Designing a minibinder against a DUF1840 protein

The target is a DUF1840 domain-containing protein from Inhella.

Target sequence: MLIAFRSKADADVLMLWGPAQEVLNALGRLPAPEGIFLPEHIGAALQALELALQQPPIEADAGTDSQDDDTLVTLRRRAWPVKSQLERALAMKVPVLWGPA

Starting minibinder: SEEEEEEERRDARIFIRYLRKMLKRFKRKVKRLKKADEEEAERLIFDLEGYARDFKFYKETIEELPEEFAEELEALADIGDDILEDFEEAAARR

Predicted complex (target, then binder):
Amino acid sequence: MLIAFRSKADADVLMLWGPAQEVLNALGRLPAPEGIFLPEHIGAALQALELALQQPPIEADAGTDSQDDDTLVTLRRRAWPVKSQLERALAMKVPVLWGPA
Amino acid sequence: SEEEEEEERRDARIFIRYLRKMLKRFKRKVKRLKKADEEEAERLIFDLEGYARDFKFYKETIEELPEEFAEELEALADIGDDILEDFEEAAARR
């Protein structure tokens, strides 16, 4: 399933459902296939994302750090277009919507 | 499964259609940047940085799509690489 994040502030961002779920989770949302970030909620979403990107994953990883680094790098790359879209939307005071492309 | 493969093909076709439109807009805005005065250039660079970011991300998405679309997707990636290079050169000249 292909997801599109849409806002008047920026171009659409398309993302496969797997990556989209990870990004939505990092933004503090349940990974539903559609929804909306109202302008007043974007700040909290960006804060949640910032915290997620600063902290290593907690999952059962007591031993090896190379795979954890790849996971965090992957989330950072996948989240970046949506993070930028949300930042522009916040500045313009417009929503960001997501749903099936 | 066959149902999953059909969904992946549908997703790939939707993505290809979107990427073609996105690259057309990207190229058009780079052409405008080359003719722009200082005020317009600052705006265009801000917008174009978004296109460059998204295109770089989409090159990763291409690798996740079904191999039957690989030739078409690689051609689009090559076009996007040319546009990105053109943007970087135009921006560097300011």
């Amino acid at each position: 399933m292909l997801i599109a994040f849409r806002s008047k502030a920026d171009a659409d961002v398309l993302m496969l459902w797997g990556p989209a779920q990870e990004v939505l989770n990092a933004l503090g949302r349940l990974p539903a296939p559609e929804g909306i970030f109202l302008p007043e909620h974007i700040g909290a979403a960006l804060q949640a994302l910032e915290l997620a990107l600063q902290q290593p994953p907690i999952e059962a990883d007591a031993g090896t750090d190379s795979q954890d680094d790849d996971t965090l790098v992957t989330l950072r790359r996948r989240a970046w277009p949506v993070k930028s879209q949300l930042e522009r939307a916040l500045a313009m005071k417009v929503p960001v919507l997501w749903g099936p492309a | 499964s066959e149902e999953e493969e059909e969904e992946e093909r549908r997703d790939a076709r939707i993505f290809i259609r979107y990427l073609r439109k996105m690259l057309k807009r990207f190229k058009r805005k780079v052409k405008r940047l080359k003719k722009a005065d200082e005020e317009e250039a600052e705006r265009l660079i801000f917008d174009l940085e978004g296109y460059a970011r998204d295109f770089k991300f989409y090159k990763e998405t291409i690798e996740e799509l079904p191999e039957e679309f690989a030739e078409e997707l690689e051609a689009l990636a090559d076009i996007g690489d040319d546009i990105l290079e053109d943007f970087e050169e135009a921006a560097a000249r300011r």

All structures and binding effects described here are computed predictions, not measurements.

What happens with p.Ile14Val, which shortens a side chain in the binder's first helix that rests on target Leu2? The mutant is expected to bind about as well as the starting design, which remains the current lead. Valine still reaches Leu2, so the missing methyl group seems to matter little.

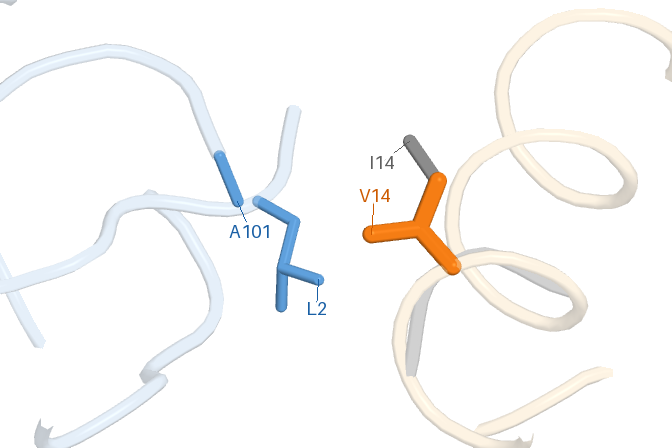
The p.Ile14Val site near target Leu2 and Ala101, with the old side chain gray, the new one orange and target residues blue. Dashes in these pictures mark polar contacts in a single prediction; a bond that most other predictions lack is treated as absent in the text.

In the binder's second helix, Arg53 lies against target Trp80, Pro81 and Ser84, hydrogen bonds to Ser84 and sits near the like charge of Arg88. How does p.Arg53Tyr fare? A much weaker binder is expected, with no reliable placement on the target. A rigid ring may fit poorly where a flexible chain lay along the target's helix.

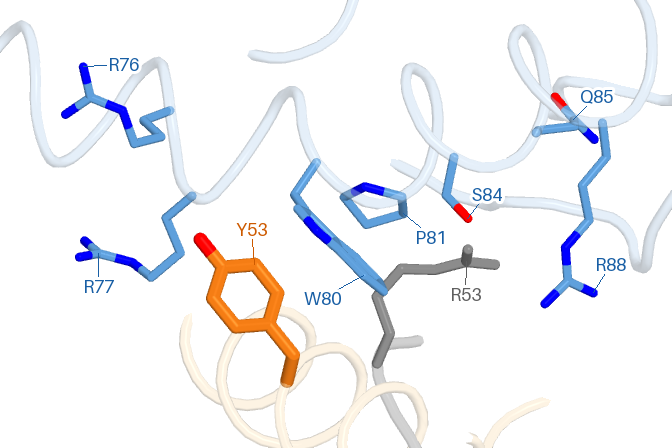
The p.Arg53Tyr site with target Trp80, Pro81, Ser84 and Arg88.

What about p.Tyr18Ile, in the first helix, where the tyrosine touches target Asp12 and Leu14 and hydrogen bonds to the Asp12 backbone? This mutant is expected to be a far weaker binder, and its position is uncertain. Isoleucine lacks the hydroxyl and branches close to the backbone, and either difference could matter.

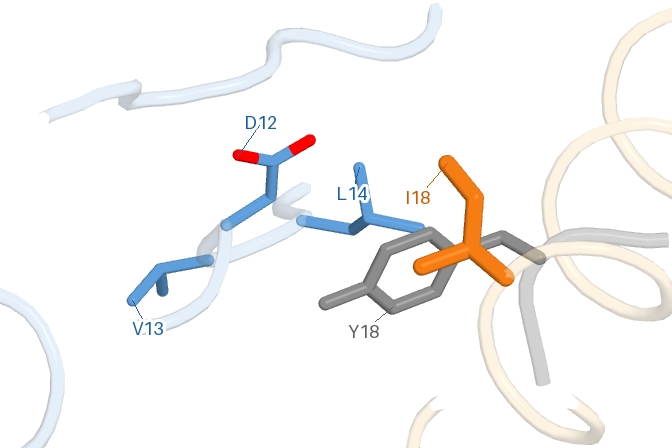
The p.Tyr18Ile site beside target Asp12, Val13 and Leu14.

Binder Met22, in the first helix, has no steady target contact, while Phe46, in the second, leans on target Arg88 and hydrogen bonds to it through its own backbone. What do p.Met22Gln and p.Phe46Tyr do together? The pair is expected to give a stronger binder and becomes the current lead.

Neither new residue touches the target steadily. Elsewhere, binder Phe15 now meets target Leu2, binder Asp54 meets Pro81, and binder Glu60 gains a salt bridge to Arg78. Hydrogen bonds from binder Glu7 and Asp11 to target Met1, and from binder Arg53 to Ser84, disappear. The benefit may come from this rearrangement, but neither mutation can be credited alone.

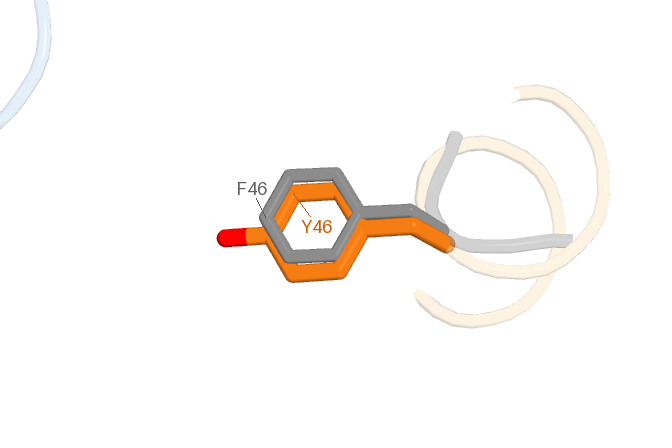
The p.Phe46Tyr site, with the old binder laid onto the new pose and no target residue close enough to draw.

What if p.Asp11Met and p.Glu60Met replace acids with greasy chains? Binder Asp11, in the first helix, touches target Leu2 and hydrogen bonds to its backbone, while Glu60, in the second, forms salt bridges with target Arg77 and Arg78. The result is expected to be a much weaker binder, without a dependable bound arrangement. Methionine cannot reproduce those polar interactions, though either change could be responsible.

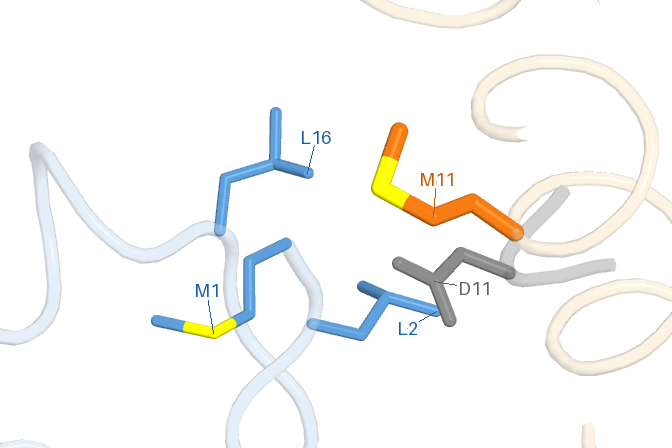
The p.Asp11Met site with target Met1, Leu2 and Leu16.

In the current lead, binder Arg53 rests only on target Trp80. How does the neutral amide of p.Arg53Gln compare? It is expected to make a weaker binder. Glutamine just grazes Trp80, suggesting that arginine's reach, or its charge beside the aromatic ring, is useful.

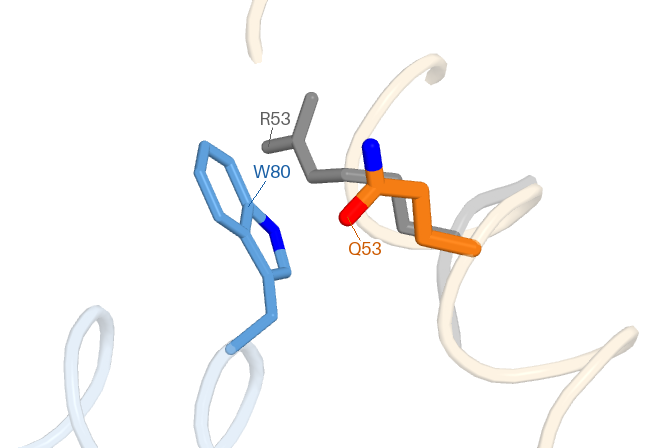
The p.Arg53Gln site next to target Trp80.

And p.Arg53Trp, which offers a large ring in place of that same arginine on target Trp80? Here a far weaker binder is expected. The new tryptophan settles against target Arg77 instead. Together with the tyrosine result, this suggests that aromatic bulk is a poor substitute for a long, flexible, positive chain.

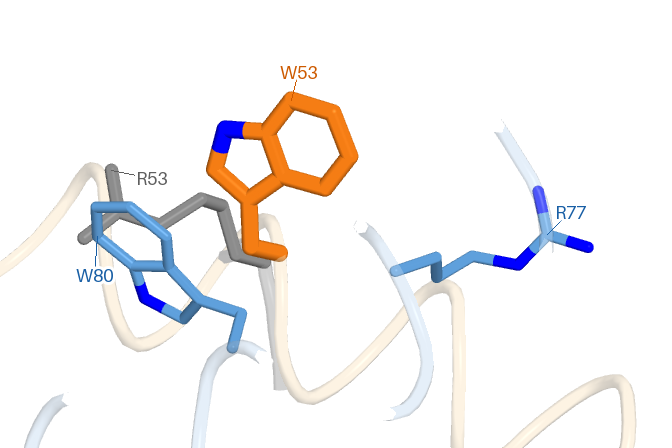
The p.Arg53Trp site with target Arg77 and Trp80.

What does p.Asp11Tyr do on its own to the binder residue that touches target Leu2 and bonds to its backbone? The mutant is expected to be a much weaker binder, and no convincing complex emerges. A small carboxylate can accept hydrogen bonds from backbone amides at close range, a geometry that probably neither tyrosine nor methionine can match.

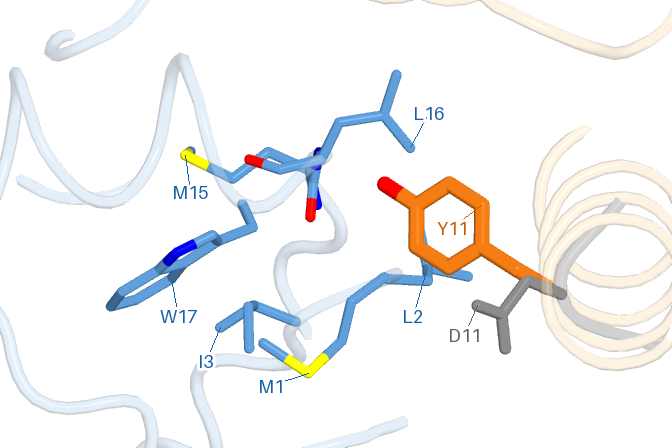
The p.Asp11Tyr mutant laid onto the earlier pose, near target Met1, Leu2 and Leu16.

Binder Tyr18 still touches target Asp12 and Leu14 and bonds to the Asp12 backbone. What follows from p.Tyr18Leu? This mutant is expected to be a stronger binder and takes over as the current lead.

The binder shifts, and Leu18 and Phe15 both lie on target Leu14. Binder Gln22 takes up a hydrogen bond to the Asp12 backbone, and Asp11 regains its bond to target Met1. Packing is lost between binder Asp11 and target Leu2, binder Ile14 and Ala101, and binder Asp54 and Pro81. Why does leucine differ from isoleucine? It suits a helix better, and Gln22, absent from the isoleucine mutant, may now cover the tyrosine's polar role. These explanations cannot be separated.

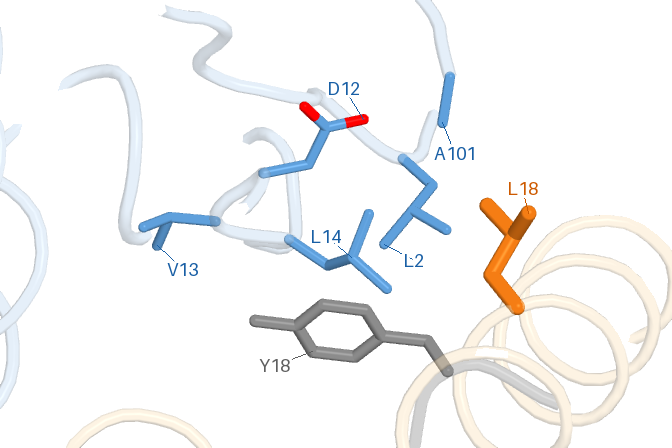
The p.Tyr18Leu site with target Leu2, Asp12, Val13, Leu14 and Ala101.

What is the effect of p.Arg93Gly, near the end of the binder's third helix, where the arginine has no steady target contact? Binding is expected to be essentially unchanged, and the current lead stays. Glycine makes no lasting contact either, and so near the terminus its flexibility probably costs little.

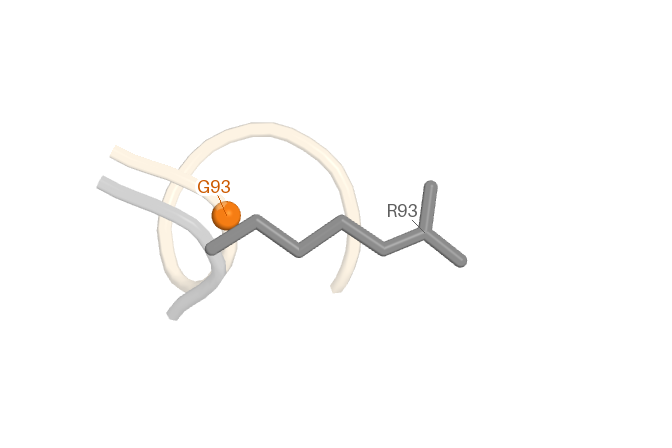
The p.Arg93Gly site, with no target residue close enough to draw.

Binder Gln22 now hydrogen bonds to the backbone of target Asp12. What happens when p.Gln22Glu keeps its shape but adds a charge? A far weaker binder is expected, with no settled pose. Glutamate cannot donate a hydrogen bond as the amide can, and it may also be repelled by Asp12.

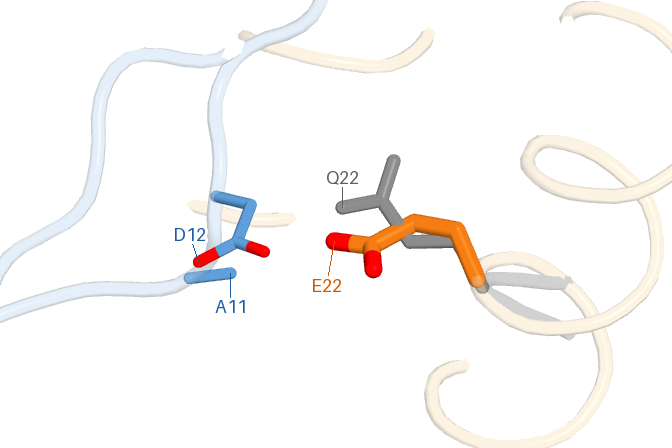
The p.Gln22Glu mutant laid onto the earlier pose, beside target Ala11 and Asp12.

How does the binder respond to p.Glu7Asp with p.Tyr51Leu? Glu7, in its first helix, bonds to the backbone of target Met1, and Tyr51, in its second, covers target Ala11. The combination is expected to be a weaker binder. Asp7 loses steady contact and Leu51 only brushes Ala11. Both seem too short, although their separate costs are unknown.

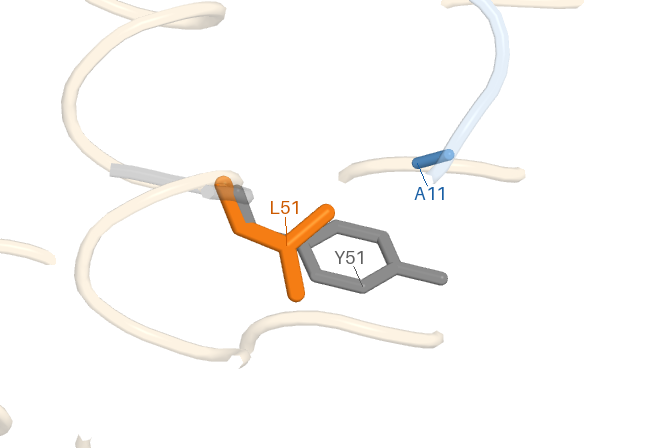
The p.Tyr51Leu site beside target Ala11.

Gly50, in the binder's second helix, makes only glancing contact with target Asp10 and Arg88. What does adding a side chain through p.Gly50Asp bring? The mutant is expected to be a much weaker binder and cannot be placed with confidence. There may be too little room here, or repulsion from Asp10 may outweigh attraction to Arg88.

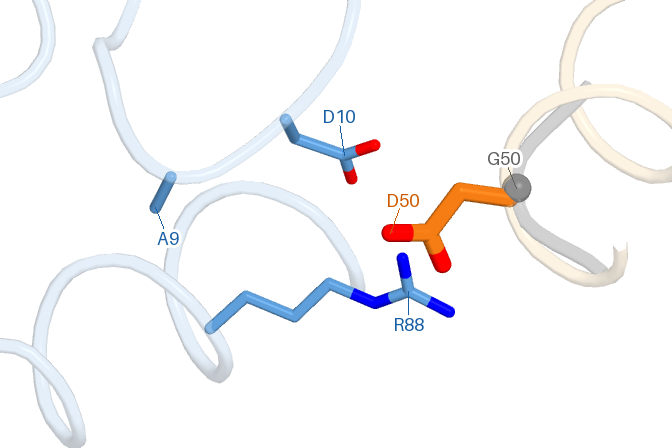
The p.Gly50Asp mutant laid onto the earlier pose, near target Ala9, Asp10 and Arg88.

What about p.Glu60Leu, which removes the acid that forms the binder's salt bridge with target Arg77? A stronger binder is expected, and this mutant becomes the current lead. Leucine lies against Arg77, plausibly using the arginine's hydrocarbon stem, and exposed salt bridges often contribute little. In hindsight, the earlier double methionine mutant may have suffered mainly from losing Asp11.

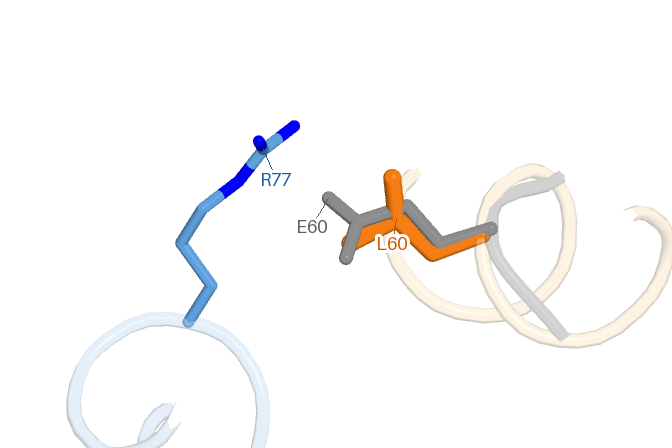
The p.Glu60Leu site against target Arg77.

In the binder's second helix, Asp47 skims target Arg88 and Thr61 sits on target Leu16. Where do p.Asp47Glu and p.Thr61Asp lead? Together they are expected to make a far weaker binder, with no trustworthy pose. Pressing a charge against Leu16 is a plausible cause, but the longer acid at position 47 may contribute.

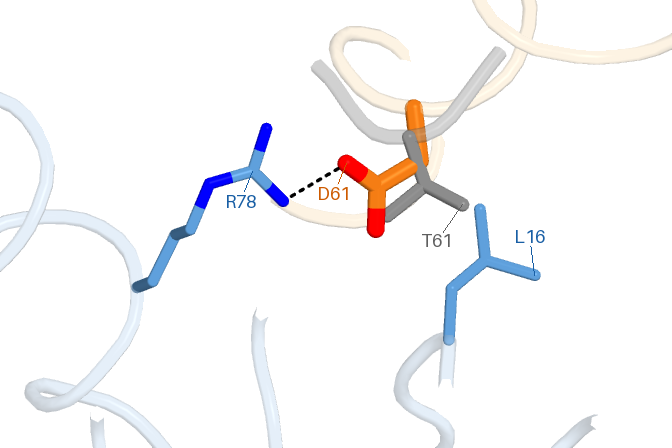
The p.Thr61Asp site with target Leu16 and Arg78.

Glu49, on the same binder helix, hardly reaches target Arg88. What comes of p.Glu49Trp? The expectation is a much weaker binder. Tryptophan makes equally slight contact with Arg88, while binder Arg53 gains a hydrogen bond to target Ser84 and binder Phe15 leaves target Leu14. These changes do not clearly explain so large a drop, though losing a negative charge near Arg88 might matter.

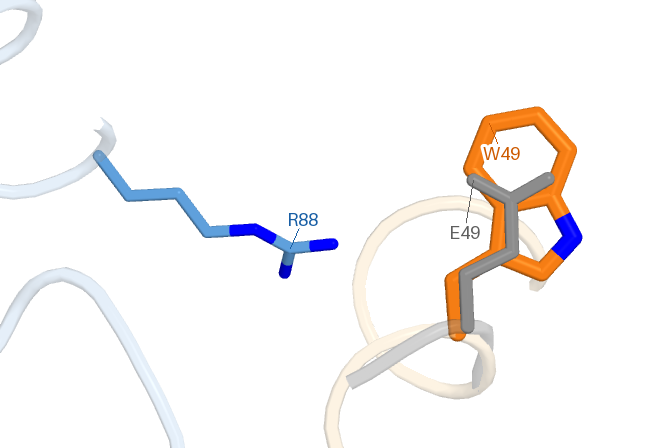
The p.Glu49Trp site near target Arg88.

What if p.Glu49Gln and p.Arg53Gln neutralize both positions? Binder Glu49 grazes target Arg88, and Arg53, also close to it, now forms a salt bridge with target Asp10 while lying across Trp80, Pro81 and Ser84. This mutant is expected to be a far weaker binder, and its placement is unreliable. Glutamine cannot keep the salt bridge, and it was already unfavorable at position 53, but the share due to position 49 is unknown.

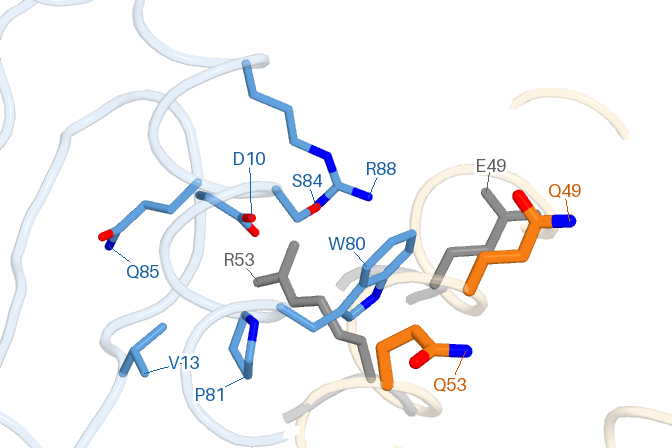
The p.Arg53Gln and p.Glu49Gln sites with target Asp10, Trp80, Pro81, Ser84 and Arg88.

How much do the hydroxyls removed by p.Tyr46Phe and p.Tyr58Phe matter? In the binder's second helix, Tyr46 now rests on target Arg88 and bonds to it through its own backbone, while Tyr58 touches target Leu14 and bonds to the backbone of Asp12 and Leu14. A much weaker binder is expected, with no clear pose. Losing the Tyr58 hydrogen bonds is the likelier cause, since the starting design tolerated Phe46, but the mutations are not tested apart.

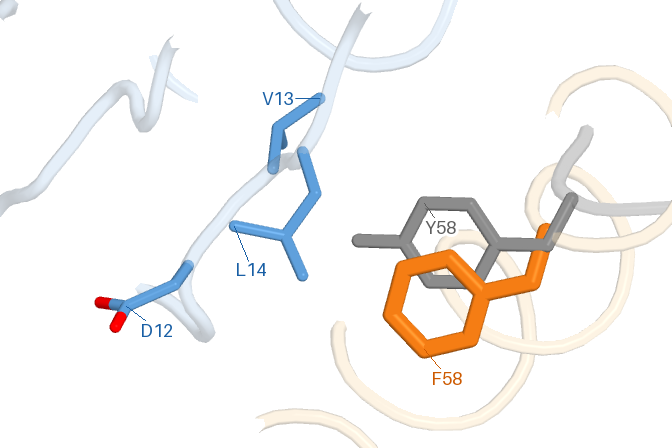
The p.Tyr58Phe site beside target Asp12, Val13 and Leu14.

The best design overall is the current lead, carrying p.Tyr18Leu, p.Met22Gln, p.Phe46Tyr and p.Glu60Leu. It is expected to be a much stronger binder than the starting design, and its interface is modelled with confidence.

Final sequence: SEEEEEEERRDARIFIRLLRKQLKRFKRKVKRLKKADEEEAERLIYDLEGYARDFKFYKLTIEELPEEFAEELEALADIGDDILEDFEEAAARR

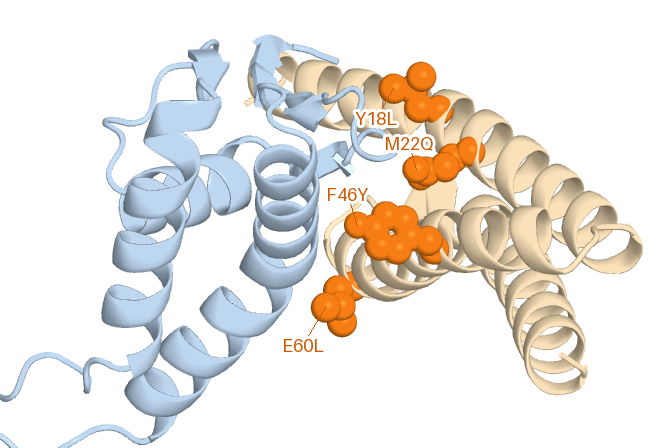
The final complex, with the target pale blue, the binder pale orange and side chains that differ from the start as orange spheres.

So what does this target want? The predictions favor polar groups that meet its exposed backbone: binder Glu7 and Asp11 at target Met1 and Leu2, and binder Gln22 and Tyr58 around Asp12 and Leu14. Beside these they favor hydrophobic cover, with binder Ile14 (or valine), Phe15 and Leu18 over target Leu2 and Leu14, Thr61 and Leu65 on target Leu16, and Tyr51 on target Ala11.

Along the target's helical face, the predictions favor arginine at binder position 53, spanning Trp80, Pro81 and Ser84 and pairing with Asp10, and leucine at position 60 against Arg77. Binder Phe57 on target Met15, Arg78 and Pro81, Glu64 at Arg78, and Tyr46 on Arg88 complete the modelled interface, though none is tested alone.

The predictions argue against rings at binder positions 11, 49 and 53, glutamine at 53, and acids at 22 and 50, near the target's own aspartates. Isoleucine at 18 is disfavored in the starting design. With less certainty, because the evidence comes from paired mutations, they also discourage shortening Glu7 or Tyr51, placing a charge at 61 and removing the Tyr58 hydroxyl.